Designing a minibinder for a LuxR C-terminal-related transcriptional regulator

The binder covers a mostly helical surface of this LuxR C-terminal-related transcriptional regulator from Actinomycetes. Positively charged side chains lie beside a patch of small nonpolar ones, with a histidine and a short loop nearby.

Target sequence: MLDALLSNIRKPPSALLDNLSAQDLQLWTLLATGMETGDIAHRMLVSERTAKRMVAALLHKLGVSNRIAAAALAGRYRLLDDVAEPGRIS

Starting binder, 87 residues: PSDRERLERIYDEIIDFFAEHPGEDEAEESLIRYLQEEVAQIKVSAEELSTVERIIEELEKKASGEVSDYDEAFALLNELEELLEQQ

This is the structural model for those sequences.
Amino acid sequence: MLDALLSNIRKPPSALLDNLSAQDLQLWTLLATGMETGDIAHRMLVSERTAKRMVAALLHKLGVSNRIAAAALAGRYRLLDDVAEPGRIS
Amino acid sequence: PSDRERLERIYDEIIDFFAEHPGEDEAEESLIRYLQEEVAQIKVSAEELSTVERIIEELEKKASGEVSDYDEAFALLNELEELLEQQ
């Protein structure tokens, strides 16, 4: 885990990392896979209203104007590819 | 619905736009029109009303191309949320 964080292969800007919680990263991956807000609410055990608020806040933190852009940004930073390379051990 | 319930719905509709439809011109135009109609009718605090009016102004600036992002509109939405929590 720590070694993956020290990796310099591809990194989001540090201001972005400072603003993202583990929950934000989970949400980002769900959005990037195309999951609807209702299903996100169920997955994260929150109300739909709370899920919408979380999505709105995440899109704003990422500096993107829509969910398609959020998915594209996740691919750019290899957010989805991290599942294939979970740290140093897969 | 009471004026308080209408204000809560205003907040929810703005959140829904940012969660589901940001950057979509028709959804943005529809939101602006809805907000304009609501602020003309509801009787809420001057601070609550002013905050919604400022959100409308920032959305209009985005729609016209005067600004390129939703930063100020989103900051104002956070202010509206705080006002609603104060009851």

The binder's first helix runs along the target's Arg49, Lys52, Arg53, Val55 and Ala56, while its fourth meets Arg53, Ala56, Ala57 and His60. Every structure and outcome here is computed by a model, not measured. Each step makes replacements in the incumbent, the best design so far, and is compared with it.

Step 1. What does E20A, in the binder's first helix, do?

Prediction: The variant scores below the incumbent. Glu20 forms a salt bridge with the target's Arg67 and a hydrogen bond with Thr37, though it sits near the like-charged Glu36. Alanine can make neither bond, which may outweigh any relief from repulsion. The model cannot place the variant reliably.

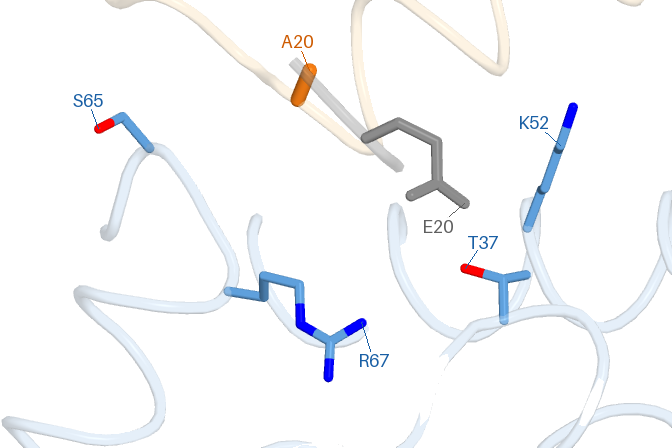
E20A near the target's Thr37, Lys52, Ser65 and Arg67, with the old side chain gray, the new one orange and target residues blue. These views use one predicted model apiece and draw its polar contacts as dashes; only those that persist from model to model count as bonds in the text.

Step 2. How do D12E and F74M fare together?

Prediction: Predicted binding is reduced. The binder's Asp12 pairs with the target's Arg49, and Phe74 rests against Ala56, Ala57 and His60. Glutamate lengthens the acid, and methionine trades a flat ring for a flexible chain. With no dependable pose, either could be responsible.

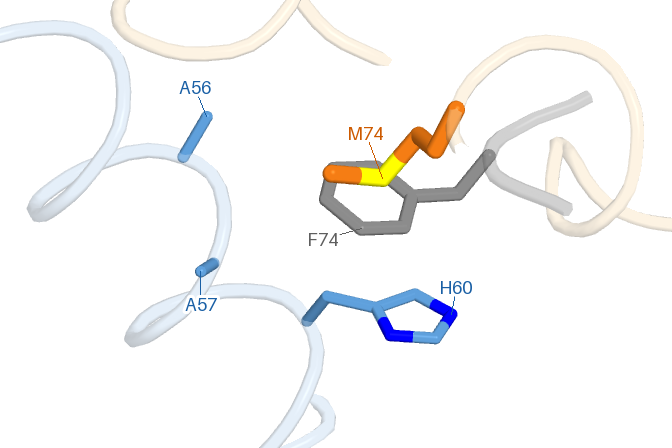
F74M beside the target's Ala56, Ala57 and His60.

Step 3. What about D71N with E81D, both in the fourth helix?

Prediction: This design is less likely to bind, by the model. The binder's Asp71 hydrogen-bonds to the target's His60, and Glu81 forms a salt bridge with Arg53. Removing the first charge or shortening the second side chain could weaken these links, but the new contacts are uncertain.

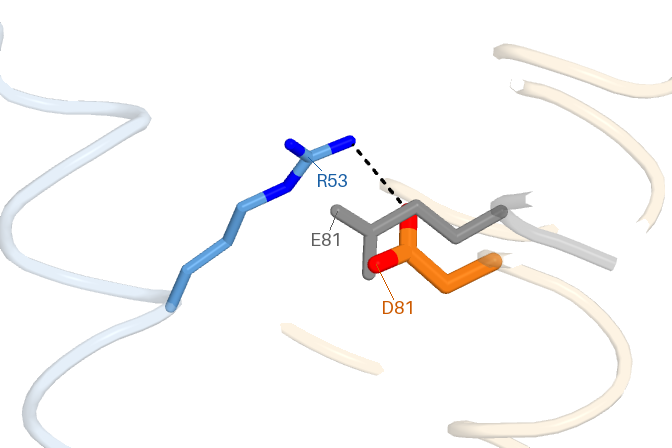
E81D and the target's Arg53.

Step 4. Do R33A and E60K, in the second and third helices, matter?

Prediction: Predicted binding is essentially unchanged, and the incumbent stays. Neither binder position touches the target consistently before or after, which probably explains why their charges matter little.

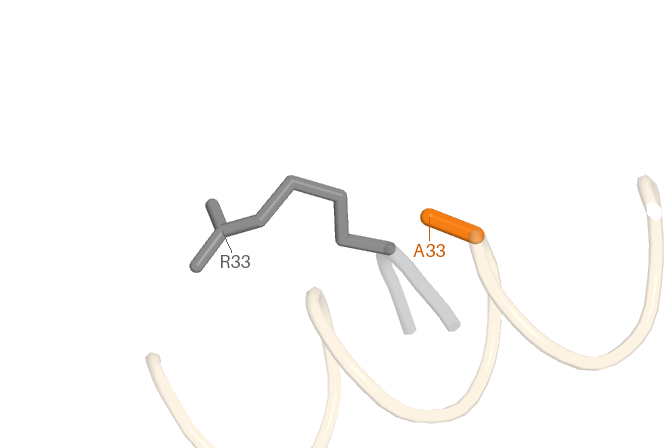
R33A, with no target residue close enough to draw.

Step 5. What follows from F18V with E81Q?

Prediction: The pair comes out behind in the prediction. The binder's Phe18 lies against the target's Ala56, which the smaller valine may not reach. Glutamine at 81 lacks the charge that pairs with the target's Arg53. No reliable pose emerges, and the two effects cannot be separated.

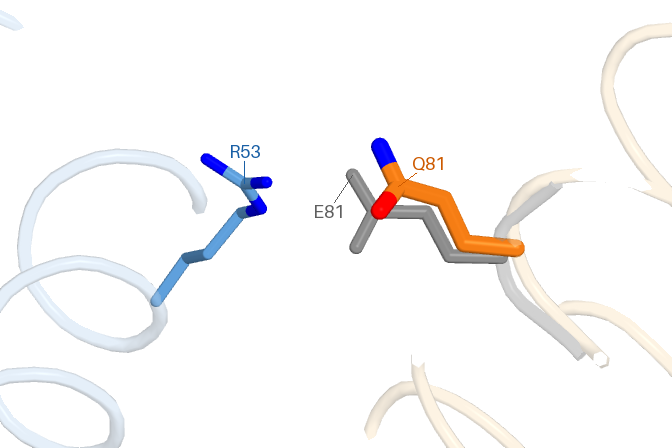
E81Q near the target's Arg53, with the variant laid onto the earlier pose.

Step 6. How does D16L, in the first helix, compare?

Prediction: It scores far below the incumbent, and its placement is uncertain. The binder's Asp16 forms a salt bridge with the target's Lys52. Leucine is similar in shape but nonpolar, so the lysine presumably loses an important charge partner.

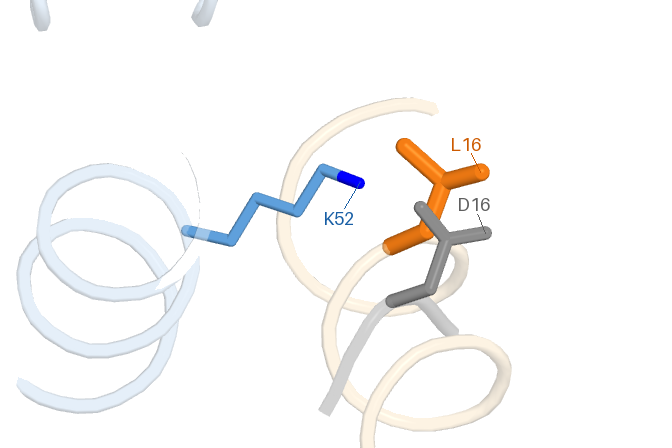
D16L and the target's Lys52.

Step 7. What happens with G23K, in the loop after the first helix?

Prediction: It comes out about level in the prediction and is not kept. The binder's Gly23 only grazes the target's Ser65, whereas lysine lies against it and hydrogen-bonds to its backbone. Meanwhile the binder's Pro22 loses contact with Ser65 and Asn66, so gain and loss may cancel.

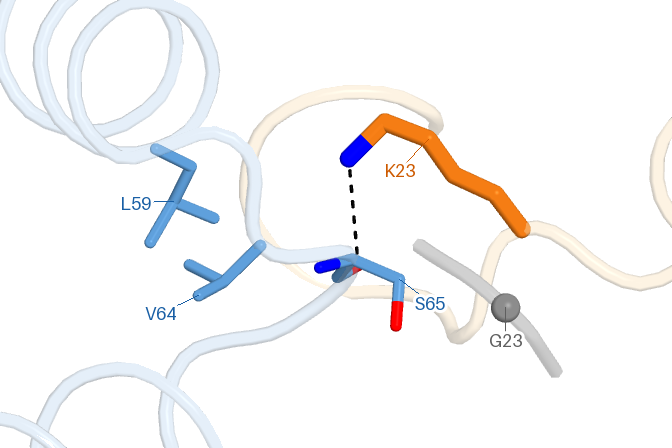
G23K beside the target's Leu59, Val64 and Ser65.

Step 8. What is the effect of I15R, in the first helix?

Prediction: Predicted binding is sharply reduced. The binder's Ile15 nestles against the target's Lys52 and Arg53, whose long hydrocarbon stems suit a nonpolar neighbour. Arginine would add positive charge beside them, a likely cause, although the model finds no trustworthy pose.

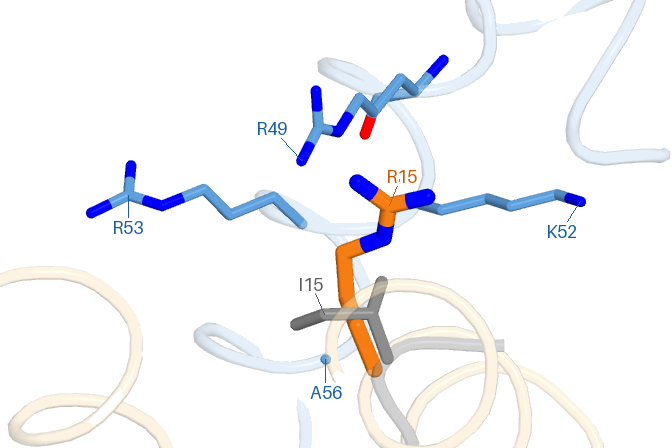
I15R among the target's Arg49, Lys52, Arg53 and Ala56, with the variant laid onto the earlier pose.

Step 9. And A19G, one turn further along?

Prediction: The variant is less likely to bind, by the model, which cannot settle its position. The methyl group of the binder's Ala19 fits against the target's Lys52 and Val55. Glycine removes it and tends to loosen helices, and either effect could contribute.

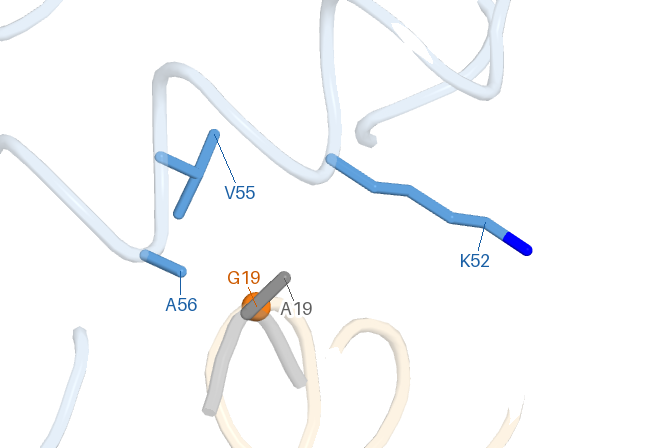
A19G near the target's Lys52, Val55 and Ala56.

Step 10. How does E81W fare?

Prediction: It scores about the same as the incumbent, which stays. The salt bridge to the target's Arg53 gives way to tryptophan packing against Arg49 and Arg53, as aromatic rings often do with arginine. The binder's Tyr11 also gains contact with Arg53, while Ala19 loses Lys52 and Val55, and Pro22 loses Asn66. Packing can apparently substitute for charge at position 81.

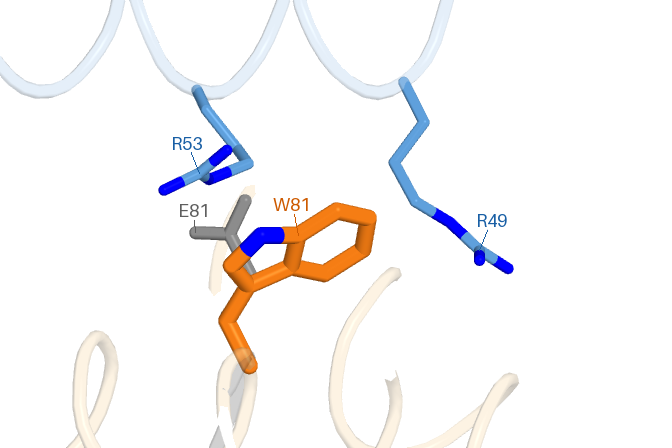
E81W beside the target's Arg49 and Arg53, with the old binder laid onto the new pose.

Step 11. What do Y11F and D71E do together?

Prediction: The design comes out behind in the prediction, without a reliable pose. The binder's Tyr11 only brushes the target's Arg49 and Arg53, and phenylalanine removes its hydroxyl. Lengthening the binder's Asp71 may disturb its hydrogen bond to His60. Neither replacement is tested alone.

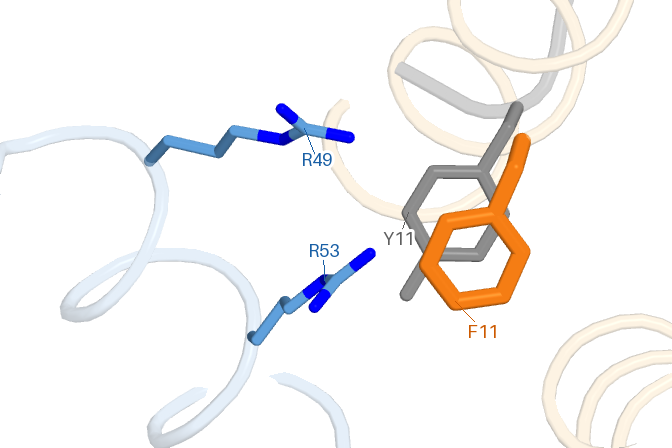
Y11F near the target's Arg49 and Arg53.

Step 12. What about P22E with E81I?

Prediction: Predicted binding is reduced, and the pose is uncertain. The binder's Pro22 sits against the target's Ser65 and Asn66, and glutamate changes both the charge and the flexibility of its loop. Isoleucine at 81 offers the target's Arg53 neither an acid nor a broad ring. Either could explain the drop.

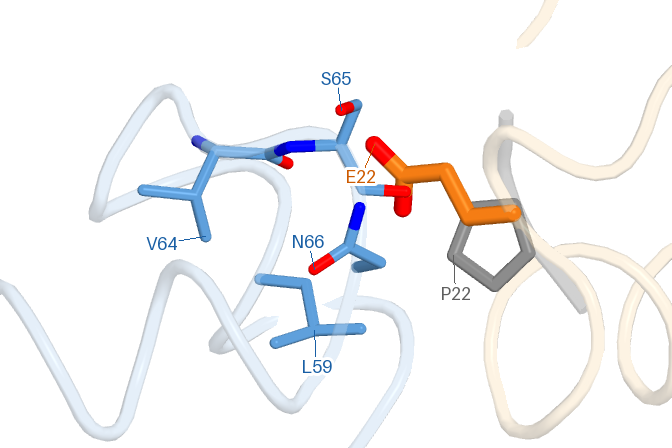
P22E near the target's Leu59, Val64, Ser65 and Asn66, with the variant laid onto the earlier pose.

Step 13. How do E20N and F74Y compare with the incumbent?

Prediction: The design is much more likely to bind, by the model, and becomes the incumbent. The binder's Asn20 only skims the target's Thr37, Lys52 and Arg67, giving up glutamate's bonds but also its charge near Glu36. Tyr74 keeps a ring against the target's Ala56 and His60, though not Ala57. The binder's Asp16 now packs against Lys52, and its Tyr70 against Ser65. This step alone cannot divide the credit.

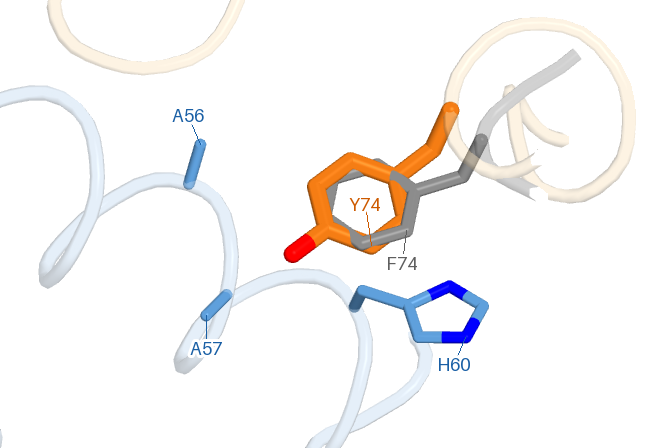
F74Y beside the target's Ala56, Ala57 and His60.

Step 14. What does Y70Q, in the loop before the fourth helix, do?

Prediction: It scores below the incumbent. The binder's Tyr70 rests on the target's Ser65, whereas glutamine makes only glancing contact with His60. The ring probably supplies useful packing at this edge of the site.

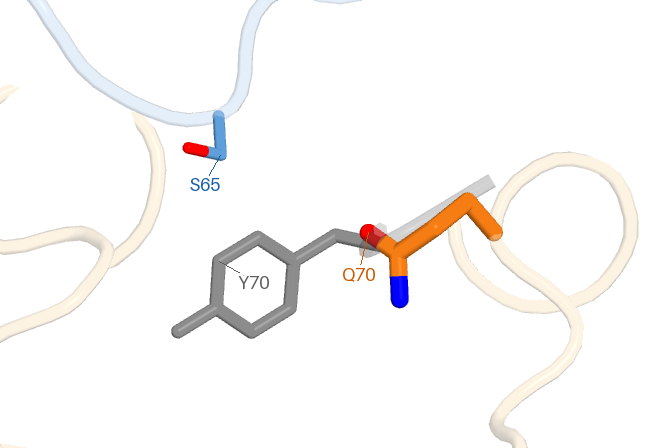
Y70Q and the target's Ser65.

Step 15. What if Y74F restores the original ring while Asn20 stays?

Prediction: Predicted binding is reduced, so the binder's Tyr74 is retained. Phenylalanine still touches the target's Ala56 and His60 and regains Ala57, so the contacts do not explain the loss. The comparison does isolate the hydroxyl as helpful in this design.

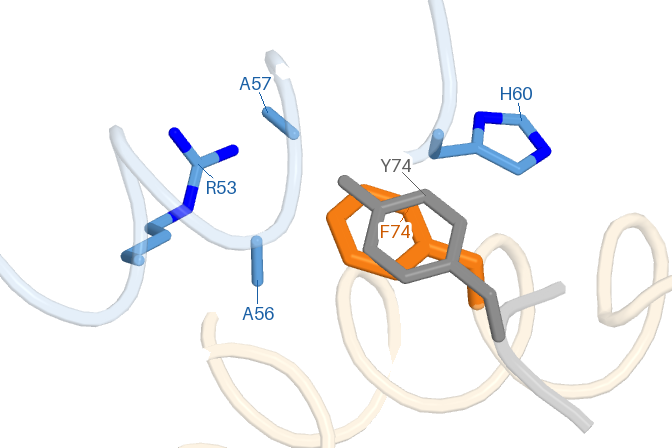
Y74F near the target's Arg53, Ala56, Ala57 and His60.

Step 16. What is the effect of P22G?

Prediction: The variant comes out ahead in the prediction and becomes the incumbent. By now the binder's Pro22 makes only faint contact with the target, at Ile68. Glycine forms a backbone hydrogen bond with the target's Asn66, perhaps because it frees the loop and has the amide hydrogen that proline lacks.

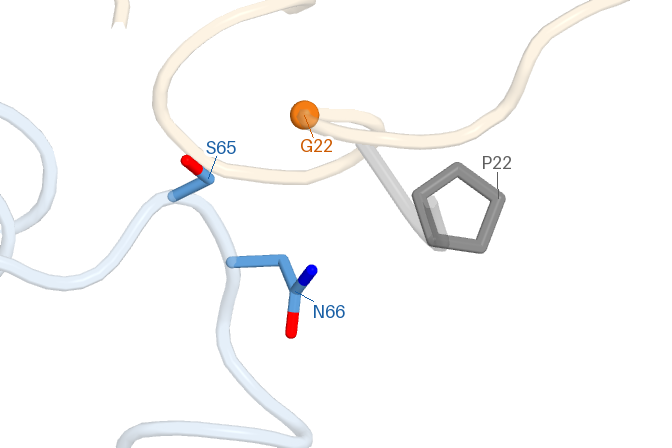
P22G beside the target's Ser65 and Asn66, with the old binder laid onto the new pose.

Step 17. How do I15V and L77F fare together?

Prediction: Predicted binding is improved, and both replacements are kept. The binder's Val15 preserves the nonpolar contact with the target's Lys52 and Arg53, while position 77 has no consistent target contact with either side chain. The binder's Phe18 regains the target's Ala56, and Asp71 loses its hydrogen bond and packing with His60. The helices may settle slightly differently, but neither replacement can be credited alone.

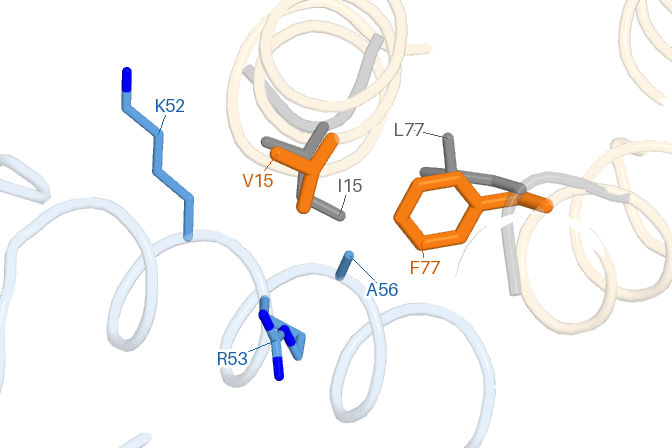
The I15V and L77F variant, with the target's Lys52, Arg53 and Ala56.

This design is the best overall. It carries I15V, E20N, P22G, F74Y and L77F, scores far above the start and has a confidently modelled interface.

Final binder: PSDRERLERIYDEIVDFFANHGGEDEAEESLIRYLQEEVAQIKVSAEELSTVERIIEELEKKASGEVSDYDEAYALFNELEELLEQQ

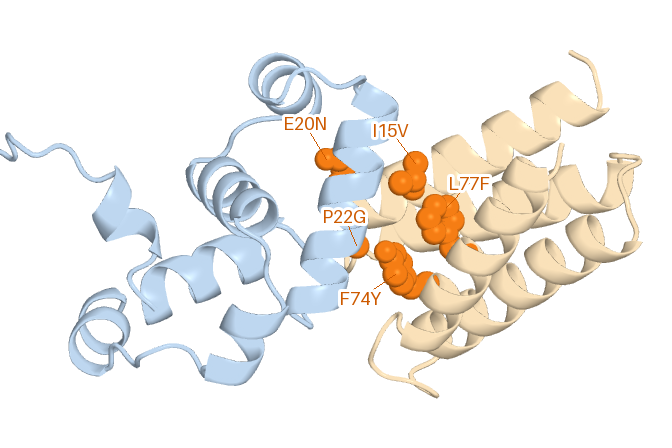
The final complex, with the target pale blue, the binder pale orange and side chains that differ from the start as orange spheres.

The predictions favor a binder that meets this target's basic residues with both charge and packing. Binder Glu8 and Asp12 pair with the target's Arg49, Asp16 with Lys52, and Glu81 with Arg53, although tryptophan does about as well at 81. Nonpolar Val15 and Ala19 fit against the target's Lys52 and its neighbours, while Phe18 covers Ala56 and Tyr11 lies against Arg49. Tyrosine is favored at binder position 74, against the target's Ala56 and His60, and at 70, against Ser65.

At the edge, the binder's neutral, polar Asn20 hydrogen-bonds to the target's Arg67 in the final model, though its own benefit is untested. Glycine is favored over proline at binder position 22, even though its hydrogen bond is not among the final contacts. The predictions argue most strongly against arginine at binder position 15 and leucine in place of the acid at 16, and also against glycine at 19, alanine at 20, glutamine at 70 and dropping the hydroxyl at 74.